A binder for this site has to cover greasy side chains while satisfying the polar and charged groups scattered among them, across a surface made of strands, helices and a loop. The target was the NADH:ubiquinone oxidoreductase 30kDa subunit domain-containing protein from Halarcobacter anaerophilus, and the binder was a 68-residue helical miniprotein. Every structure and outcome here was computed, and none comes from an assay.

Target sequence: MEKIEVNIDEVKNKIKEFYKPDLWHFVCLNANDIEGTCKLQWIFSKYEEKENFTVFECDVAFNATVPTITDIIPSAIMSEMEIVDLFGLKIQTIKKGLYLDETSQQTPLKEKNGN

Starting binder: SKKEGEKEIKKVYEEALEVLKEKGRDDPANLLFVSKAYIRALQLFKKGVSLKQSINQFQKRIKHMLSQ

Here is the predicted structure of the unmutated complex.
Amino acid sequence: MEKIEVNIDEVKNKIKEFYKPDLWHFVCLNANDIEGTCKLQWIFSKYEEKENFTVFECDVAFNATVPTITDIIPSAIMSEMEIVDLFGLKIQTIKKGLYLDETSQQTPLKEKNGN
Amino acid sequence: SKKEGEKEIKKVYEEALEVLKEKGRDDPANLLFVSKAYIRALQLFKKGVSLKQSINQFQKRIKHMLSQ
Repeated sequence: MEKIEVNIDEVKNKIKEFYKPDLWHFVCLNANDIEGTCKLQWIFSKYEEKENFTVFECDVAFNATVPTITDIIPSAIMSEMEIVDLFGLKIQTIKKGLYLDETSQQTPLKEKNGN
Repeated sequence: SKKEGEKEIKKVYEEALEVLKEKGRDDPANLLFVSKAYIRALQLFKKGVSLKQSINQFQKRIKHMLSQ
């Protein structure tokens, strides 16, 4: 098991660099209350060696806002919602404020065929 | 009592492990997930969440995992 301690403001970028969906199974986002501090654990298992775990850890106050990773790993939504329900954490869900150039570019490949 | 509730939560946890084995889903990643869910249920119960609610949260997480 490899544990990687991160700050809450860097964890999303670290996971983005680390995560390769063909290699790593996202197991869950786990949370523990340690005397009023929330220890967060993003847990990954290697498909080819399922006992090979990598865990990103950080400690946050329970009134902190935690970044969502669902834009990287959609299946994380259930763990994130469960932690909000069970611990009262605030987790950013979807960044609608990122009205991506993809939306404004949605038809750059849609050319008038035969015309 | 508190000890009786913890025994019941452990019993539900052991039943979940049997379900994983029956479904061929008892790999290390799933076993770790279930163990974390069990610890979470104990934490809820120790913090005053009812036994029924603590078990329901555990079972909800297991059902979700198995649906994947």

Each mutant was built on the current lead and compared with it, beginning with the starting binder. Replacements always refer to the binder.

## Mutant 1: positions 28 and 64

Bottom line on P28→A with H64→F: improved predicted binding. Near the start of helix 2, alanine kept proline's contacts with target K50, E51 and F53. In helix 3, phenylalanine lay against target M78 as histidine had, and a nonpolar ring plausibly suits methionine better, although neither replacement was tested alone. Binder K47 lost its salt bridge to target D33, but the pair still became the current lead.

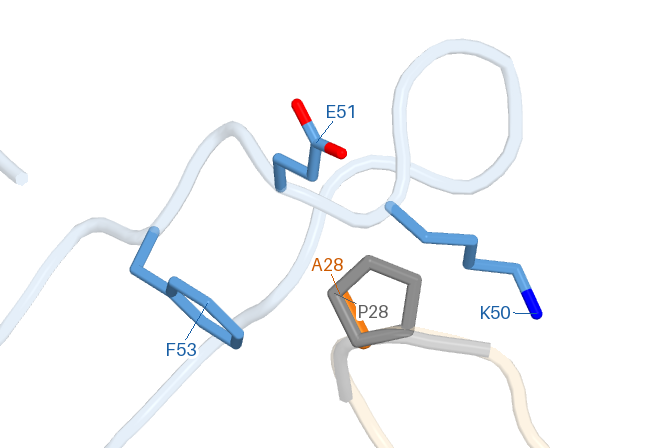
P28→A beside target K50, E51 and F53, with the old binder overlaid on the new pose (old side chain gray, new orange, target residues blue). In every panel, a dashed line is a polar contact in that particular model; the text goes by what most predictions agree on, which may be fewer bonds.

## Mutant 2: positions 33, 36 and 60

F33→R, K36→R and K60→R together were predicted to underperform the current lead badly. No reliable bound arrangement emerged. Binder F33 had covered target V27 and C28, K36 had rested on target N30 and I43, and K60 had only grazed target Y99. Putting a charge over the nonpolar valine and cysteine was the likeliest problem.

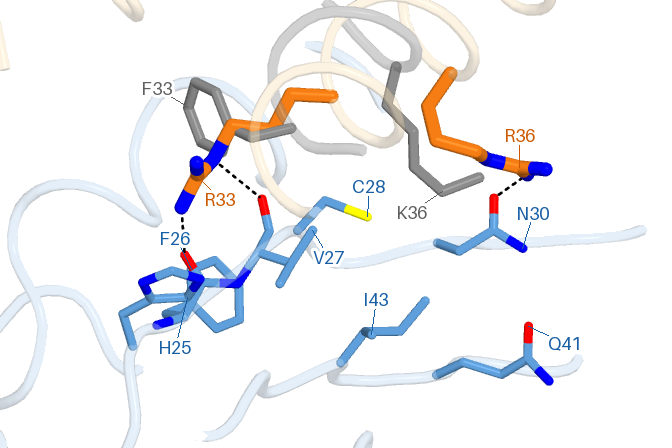
K36→R and F33→R near target V27, C28, N30 and I43.

## Mutant 3: positions 12, 27 and 57

With V12→A, D27→S and Q57→Y, predicted binding looked far worse. The complex could not be modelled convincingly. Serine lacks the charge that loop residue D27 had paired with target K50, and tyrosine added bulk where Q57 had met target Y99. Binder V12, in helix 1, had no consistent target contact, so shrinking it may have affected the fold instead.

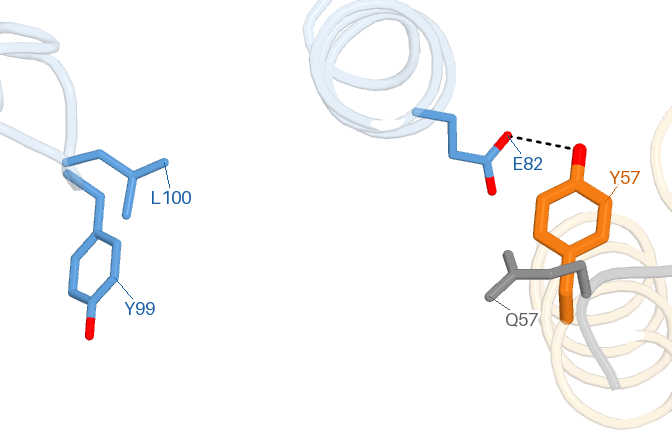
Q57→Y near target E82, Y99 and L100.

## Mutant 4: position 36

The verdict on K36→Y was essentially unchanged predicted binding. Tyrosine lay against target N30 and I43, just as lysine had. This suggested that the position supplied packing and did not need a positive charge. The current lead kept its lysine.

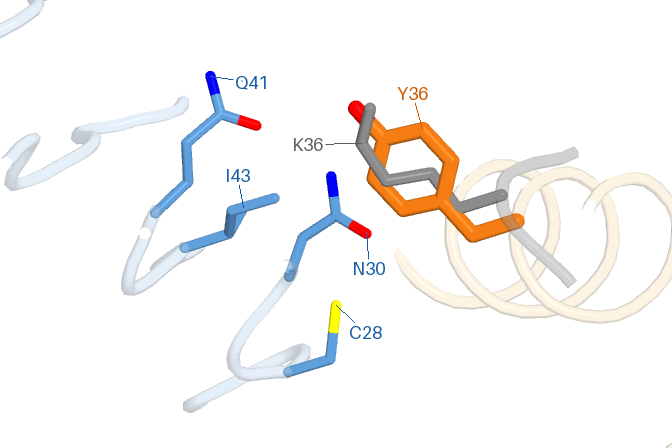
K36→Y beside target N30 and I43.

## Mutant 5: positions 40 and 68

R40→E with Q68→I fell far behind the current lead in predicted binding. The mutant had no dependable docked position. From helix 2, R40 had hydrogen bonded to target N30 and the A31 backbone while leaning on target L86 and F87. Glutamate is shorter and cannot donate those bonds, which made it a stronger suspect than the change at terminal Q68, a residue that had just brushed target S75.

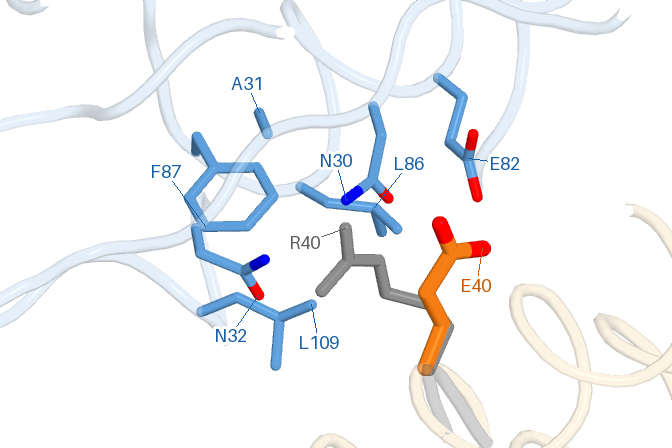
R40→E overlaid on the earlier pose, near target N30, A31, L86 and F87.

## Mutant 6: position 44

L44→F was expected to bind better than the current lead. Leucine had touched only target L86, whereas phenylalanine also reached target E82, D85 and L100. This lone replacement probably gained by burying more surface around the two target leucines, and it was carried forward.

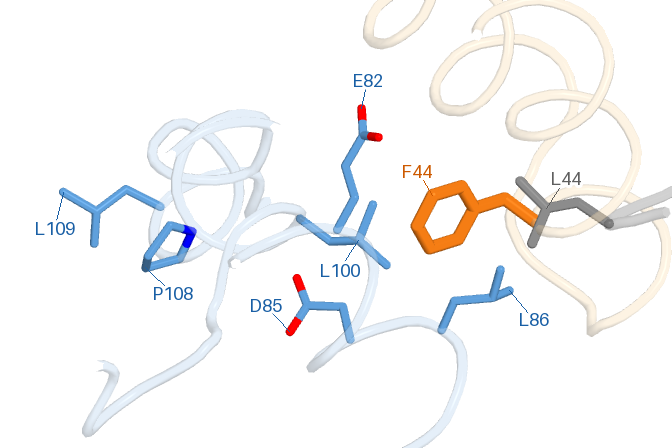
L44→F among target E82, D85, L86 and L100.

## Mutant 7: positions 29, 40 and 60

The result for A29→H, R40→D and K60→Y was much poorer predicted binding. No trustworthy complex was found. Aspartate again put an acid in place of the donor that had bonded to target N30. Histidine may also have been too large where A29 had skimmed target H25, V27, S45, K50 and F53. Binder K60 had made only glancing contact with target T103.

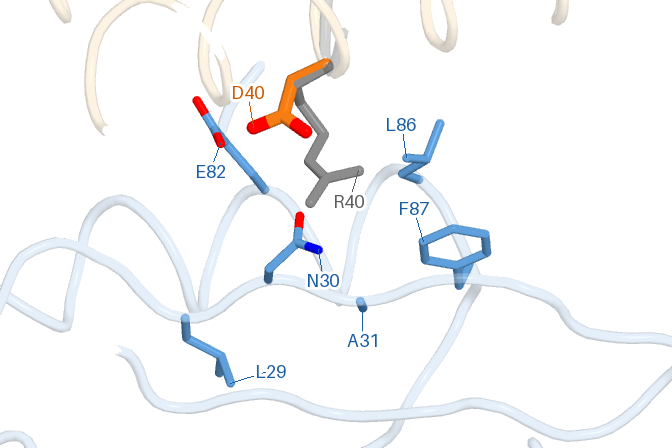
R40→D overlaid on the earlier pose, near target N30, A31 and L86.

## Mutant 8: positions 29 and 64

Against the current lead, A29→L with F64→S came out far worse in the predictions. Its placement on the target was unresolved. Leucine, like histidine, may have crowded the space between position 29 and the target's strands. Serine also removed the ring that had been resting on target S75, so either replacement could have been responsible.

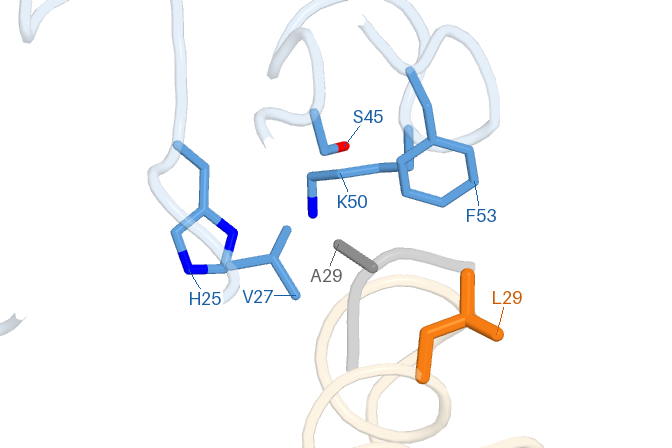
A29→L overlaid on the earlier pose, facing target H25, V27, S45 and F53.

## Mutant 9: positions 44, 47 and 67

Predicted binding rose with F44→V, K47→R and S67→Q. Valine gave up phenylalanine's wider footprint but held target L86 and added L109. Position 47 left target L86 to touch P108 and make backbone-mediated hydrogen bonds with target Q105 and P108. Position 67 had no lasting contact before or after.

Nearby packing shifted too: binder F33 gained target C28, and binder R40 gained target F87, while binder L32 and Q43 lost target I43 and L86, respectively. The gain may have reflected this resettling, so it did not show that valine beat phenylalanine. All three replacements entered the current lead.

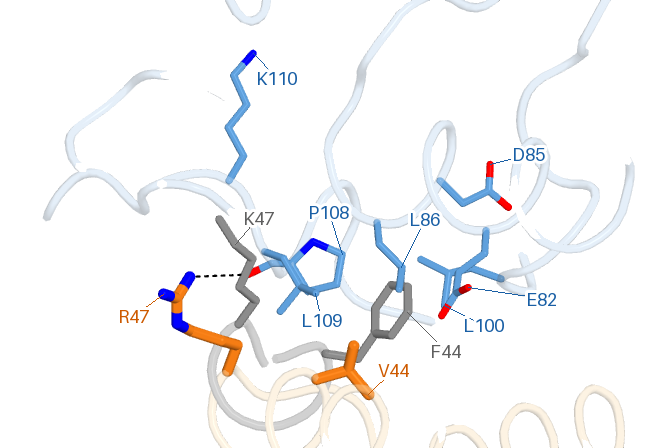
F44→V and K47→R near target L86, P108 and L109.

## Mutant 10: positions 36, 40 and 47

Bottom line on K36→I, R40→K and R47→K: stronger predicted binding. Isoleucine traded target N30 and I43 for C28, placing a nonpolar side chain against the cysteine. K40 kept the hydrogen bonds to target N30 and the A31 backbone and added one to target N32, staying on F87 but leaving L86 and L109. Lysine's compact ammonium group may have fitted these acceptors well.

Back at lysine, position 47 made no persistent contact, so arginine's bonds there were apparently dispensable in this combination. The three replacements were kept together.

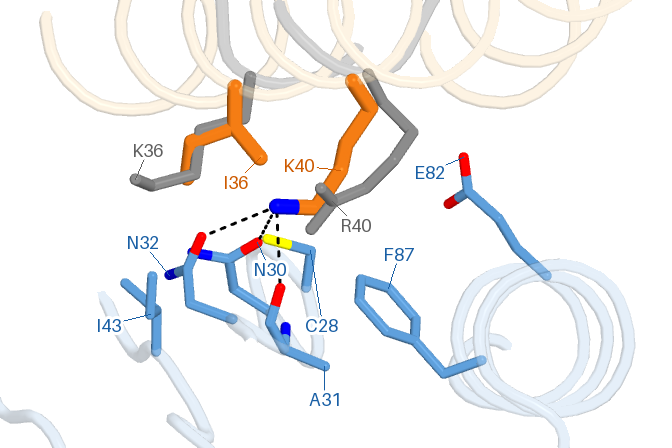
R40→K and K36→I near target C28, N30, A31, N32 and F87.

## Mutant 11: positions 27, 44 and 61

D27→P, V44→P and R61→F were predicted to trail the current lead by a wide margin. No credible binding mode remained. The set removed two salt bridges, binder D27 to target K50 and binder R61 to target E82. Proline also lacks a backbone NH, so it may have distorted helix 2 where valine had met target L86.

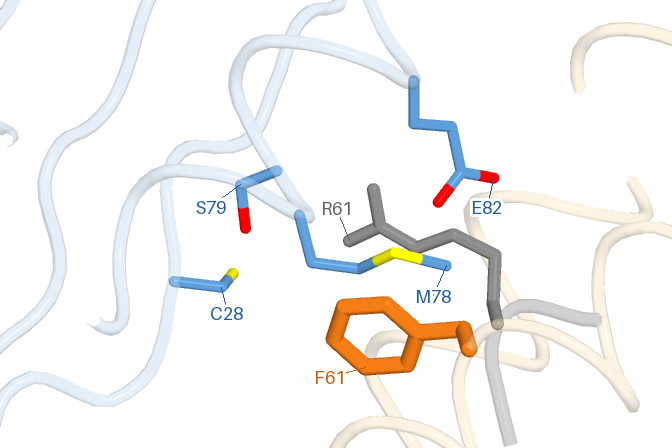
R61→F near target M78, S79 and E82.

## Mutant 12: positions 11, 35 and 37

With K11→E, S35→K and A37→S, predicted binding was much weaker than the current lead's. The docking became uncertain, although none of the original residues had touched the target consistently. Contacts did not explain this result; disturbed packing within the binder was one possibility.

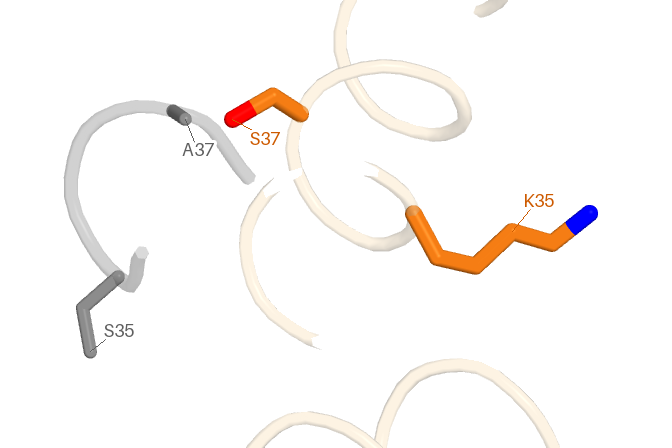
S35→K and A37→S overlaid on the earlier pose, with no target residue close enough to draw.

## Mutant 13: positions 28, 29 and 60

The verdict on A28→E, A29→G and K60→F was poorer predicted binding. Glutamate hydrogen bonded to the backbone of target E51, but lost target F53 and sat close to E51's negative charge. Binder D27 also lost its salt bridge to target K50. Glycine skimmed fewer target residues than alanine and may have loosened the helix. Together these costs apparently outweighed F60's new contact with target M78.

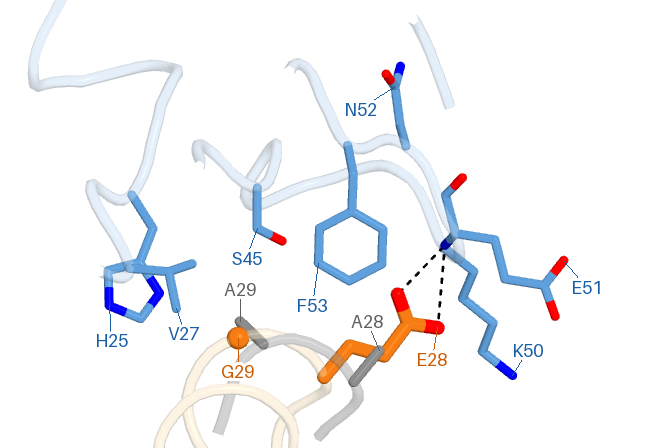
A28→E and A29→G near target V27, K50, E51 and F53.

## Mutant 14: positions 18, 61 and 64

E18→D, R61→S and F64→L underperformed the current lead in predicted binding. Serine lost arginine's packing on target M78 and its salt bridge to target E82. Leucine kept target M78 but no longer reached S75, and position 18 stayed out of regular contact. Thinner coverage of this target helix was a plausible cause.

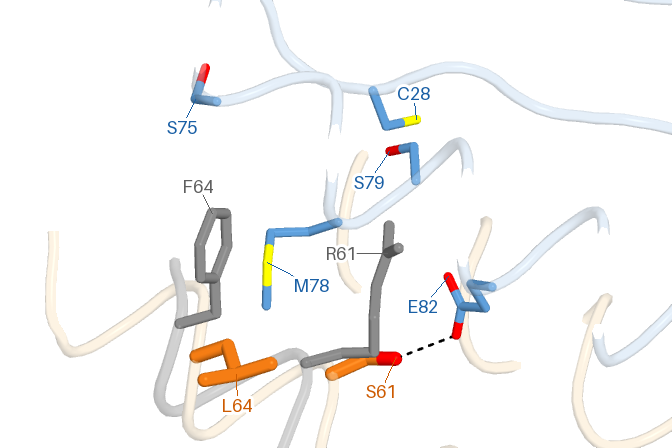
R61→S and F64→L facing target S75, M78 and E82.

## Mutant 15: position 61

R61→V was expected to bind about as well as the current lead. Valine lost the salt bridge to target E82 but still packed against target M78. The ion pair therefore seemed optional, perhaps because exposed charges are already well satisfied by water. The current lead kept arginine.

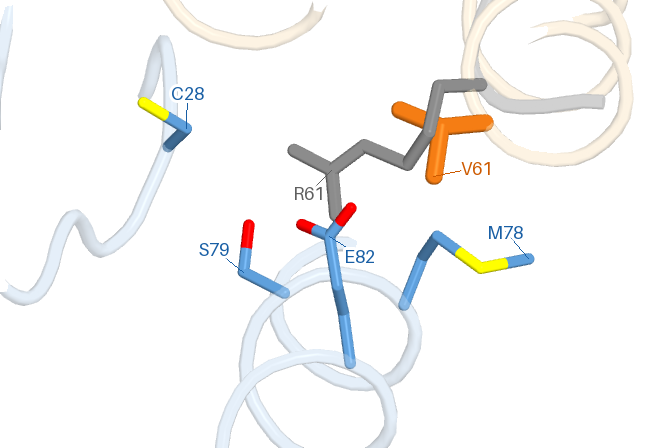
R61→V near target M78 and E82.

## Mutant 16: positions 32, 33 and 40

The result for L32→Y, F33→D and K40→G was far weaker predicted binding. The binder could not be placed with any certainty. Tyrosine added bulk where leucine had met target F53, aspartate put a charge where F33 had covered target V27 and C28, and glycine removed the side chain bonding to target N30, A31 and N32. Any of these could have contributed.

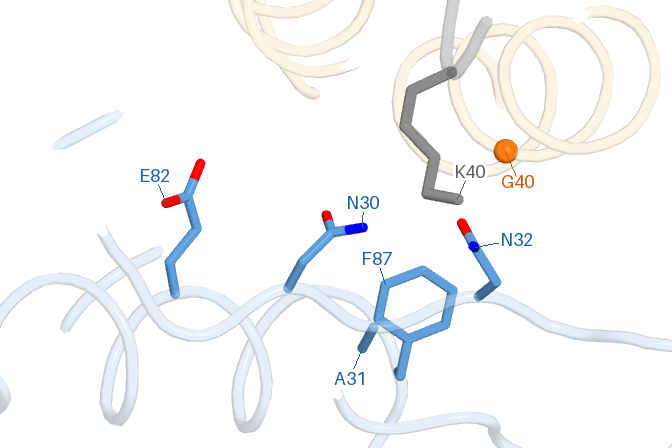
K40→G near target N30, A31, N32 and F87.

## What the target wants

The best design overall was mutant 10, with a confidently modelled interface and far better predicted binding than the start. It carried P28→A, K36→I, R40→K, L44→V, H64→F and S67→Q.

Final binder: SKKEGEKEIKKVYEEALEVLKEKGRDDAANLLFVSIAYIKALQVFKKGVSLKQSINQFQKRIKFMLQQ

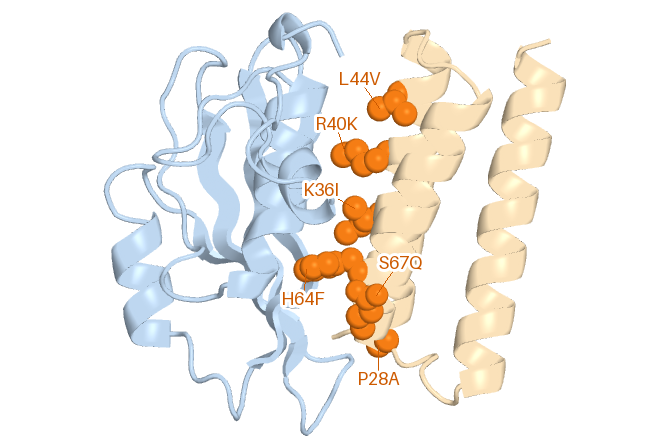
The final complex, with the target pale blue, the binder pale orange and side chains that differ from the start as orange spheres.

The predictions favored nonpolar contacts along binder helix 2: A28 and L32 on target F53, F33 and I36 on the target's V27/C28 patch, and valine or phenylalanine at 44 on target L86. Among these, they favored a long, positively charged donor at 40, bonding to target N30 and the A31 backbone, with lysine also reaching N32. In helix 3, they favored F64 over target S75 and M78, and a side chain at 61 that packs on M78, with or without a charge. Binder D27, paired with target K50, also looked worth keeping.

They disfavored charge at 33, acids or glycine at 40, an acid at 28 beside target E51, bulk at 29 and proline at 44. Each of those came with other replacements, so the individual blame remains an inference.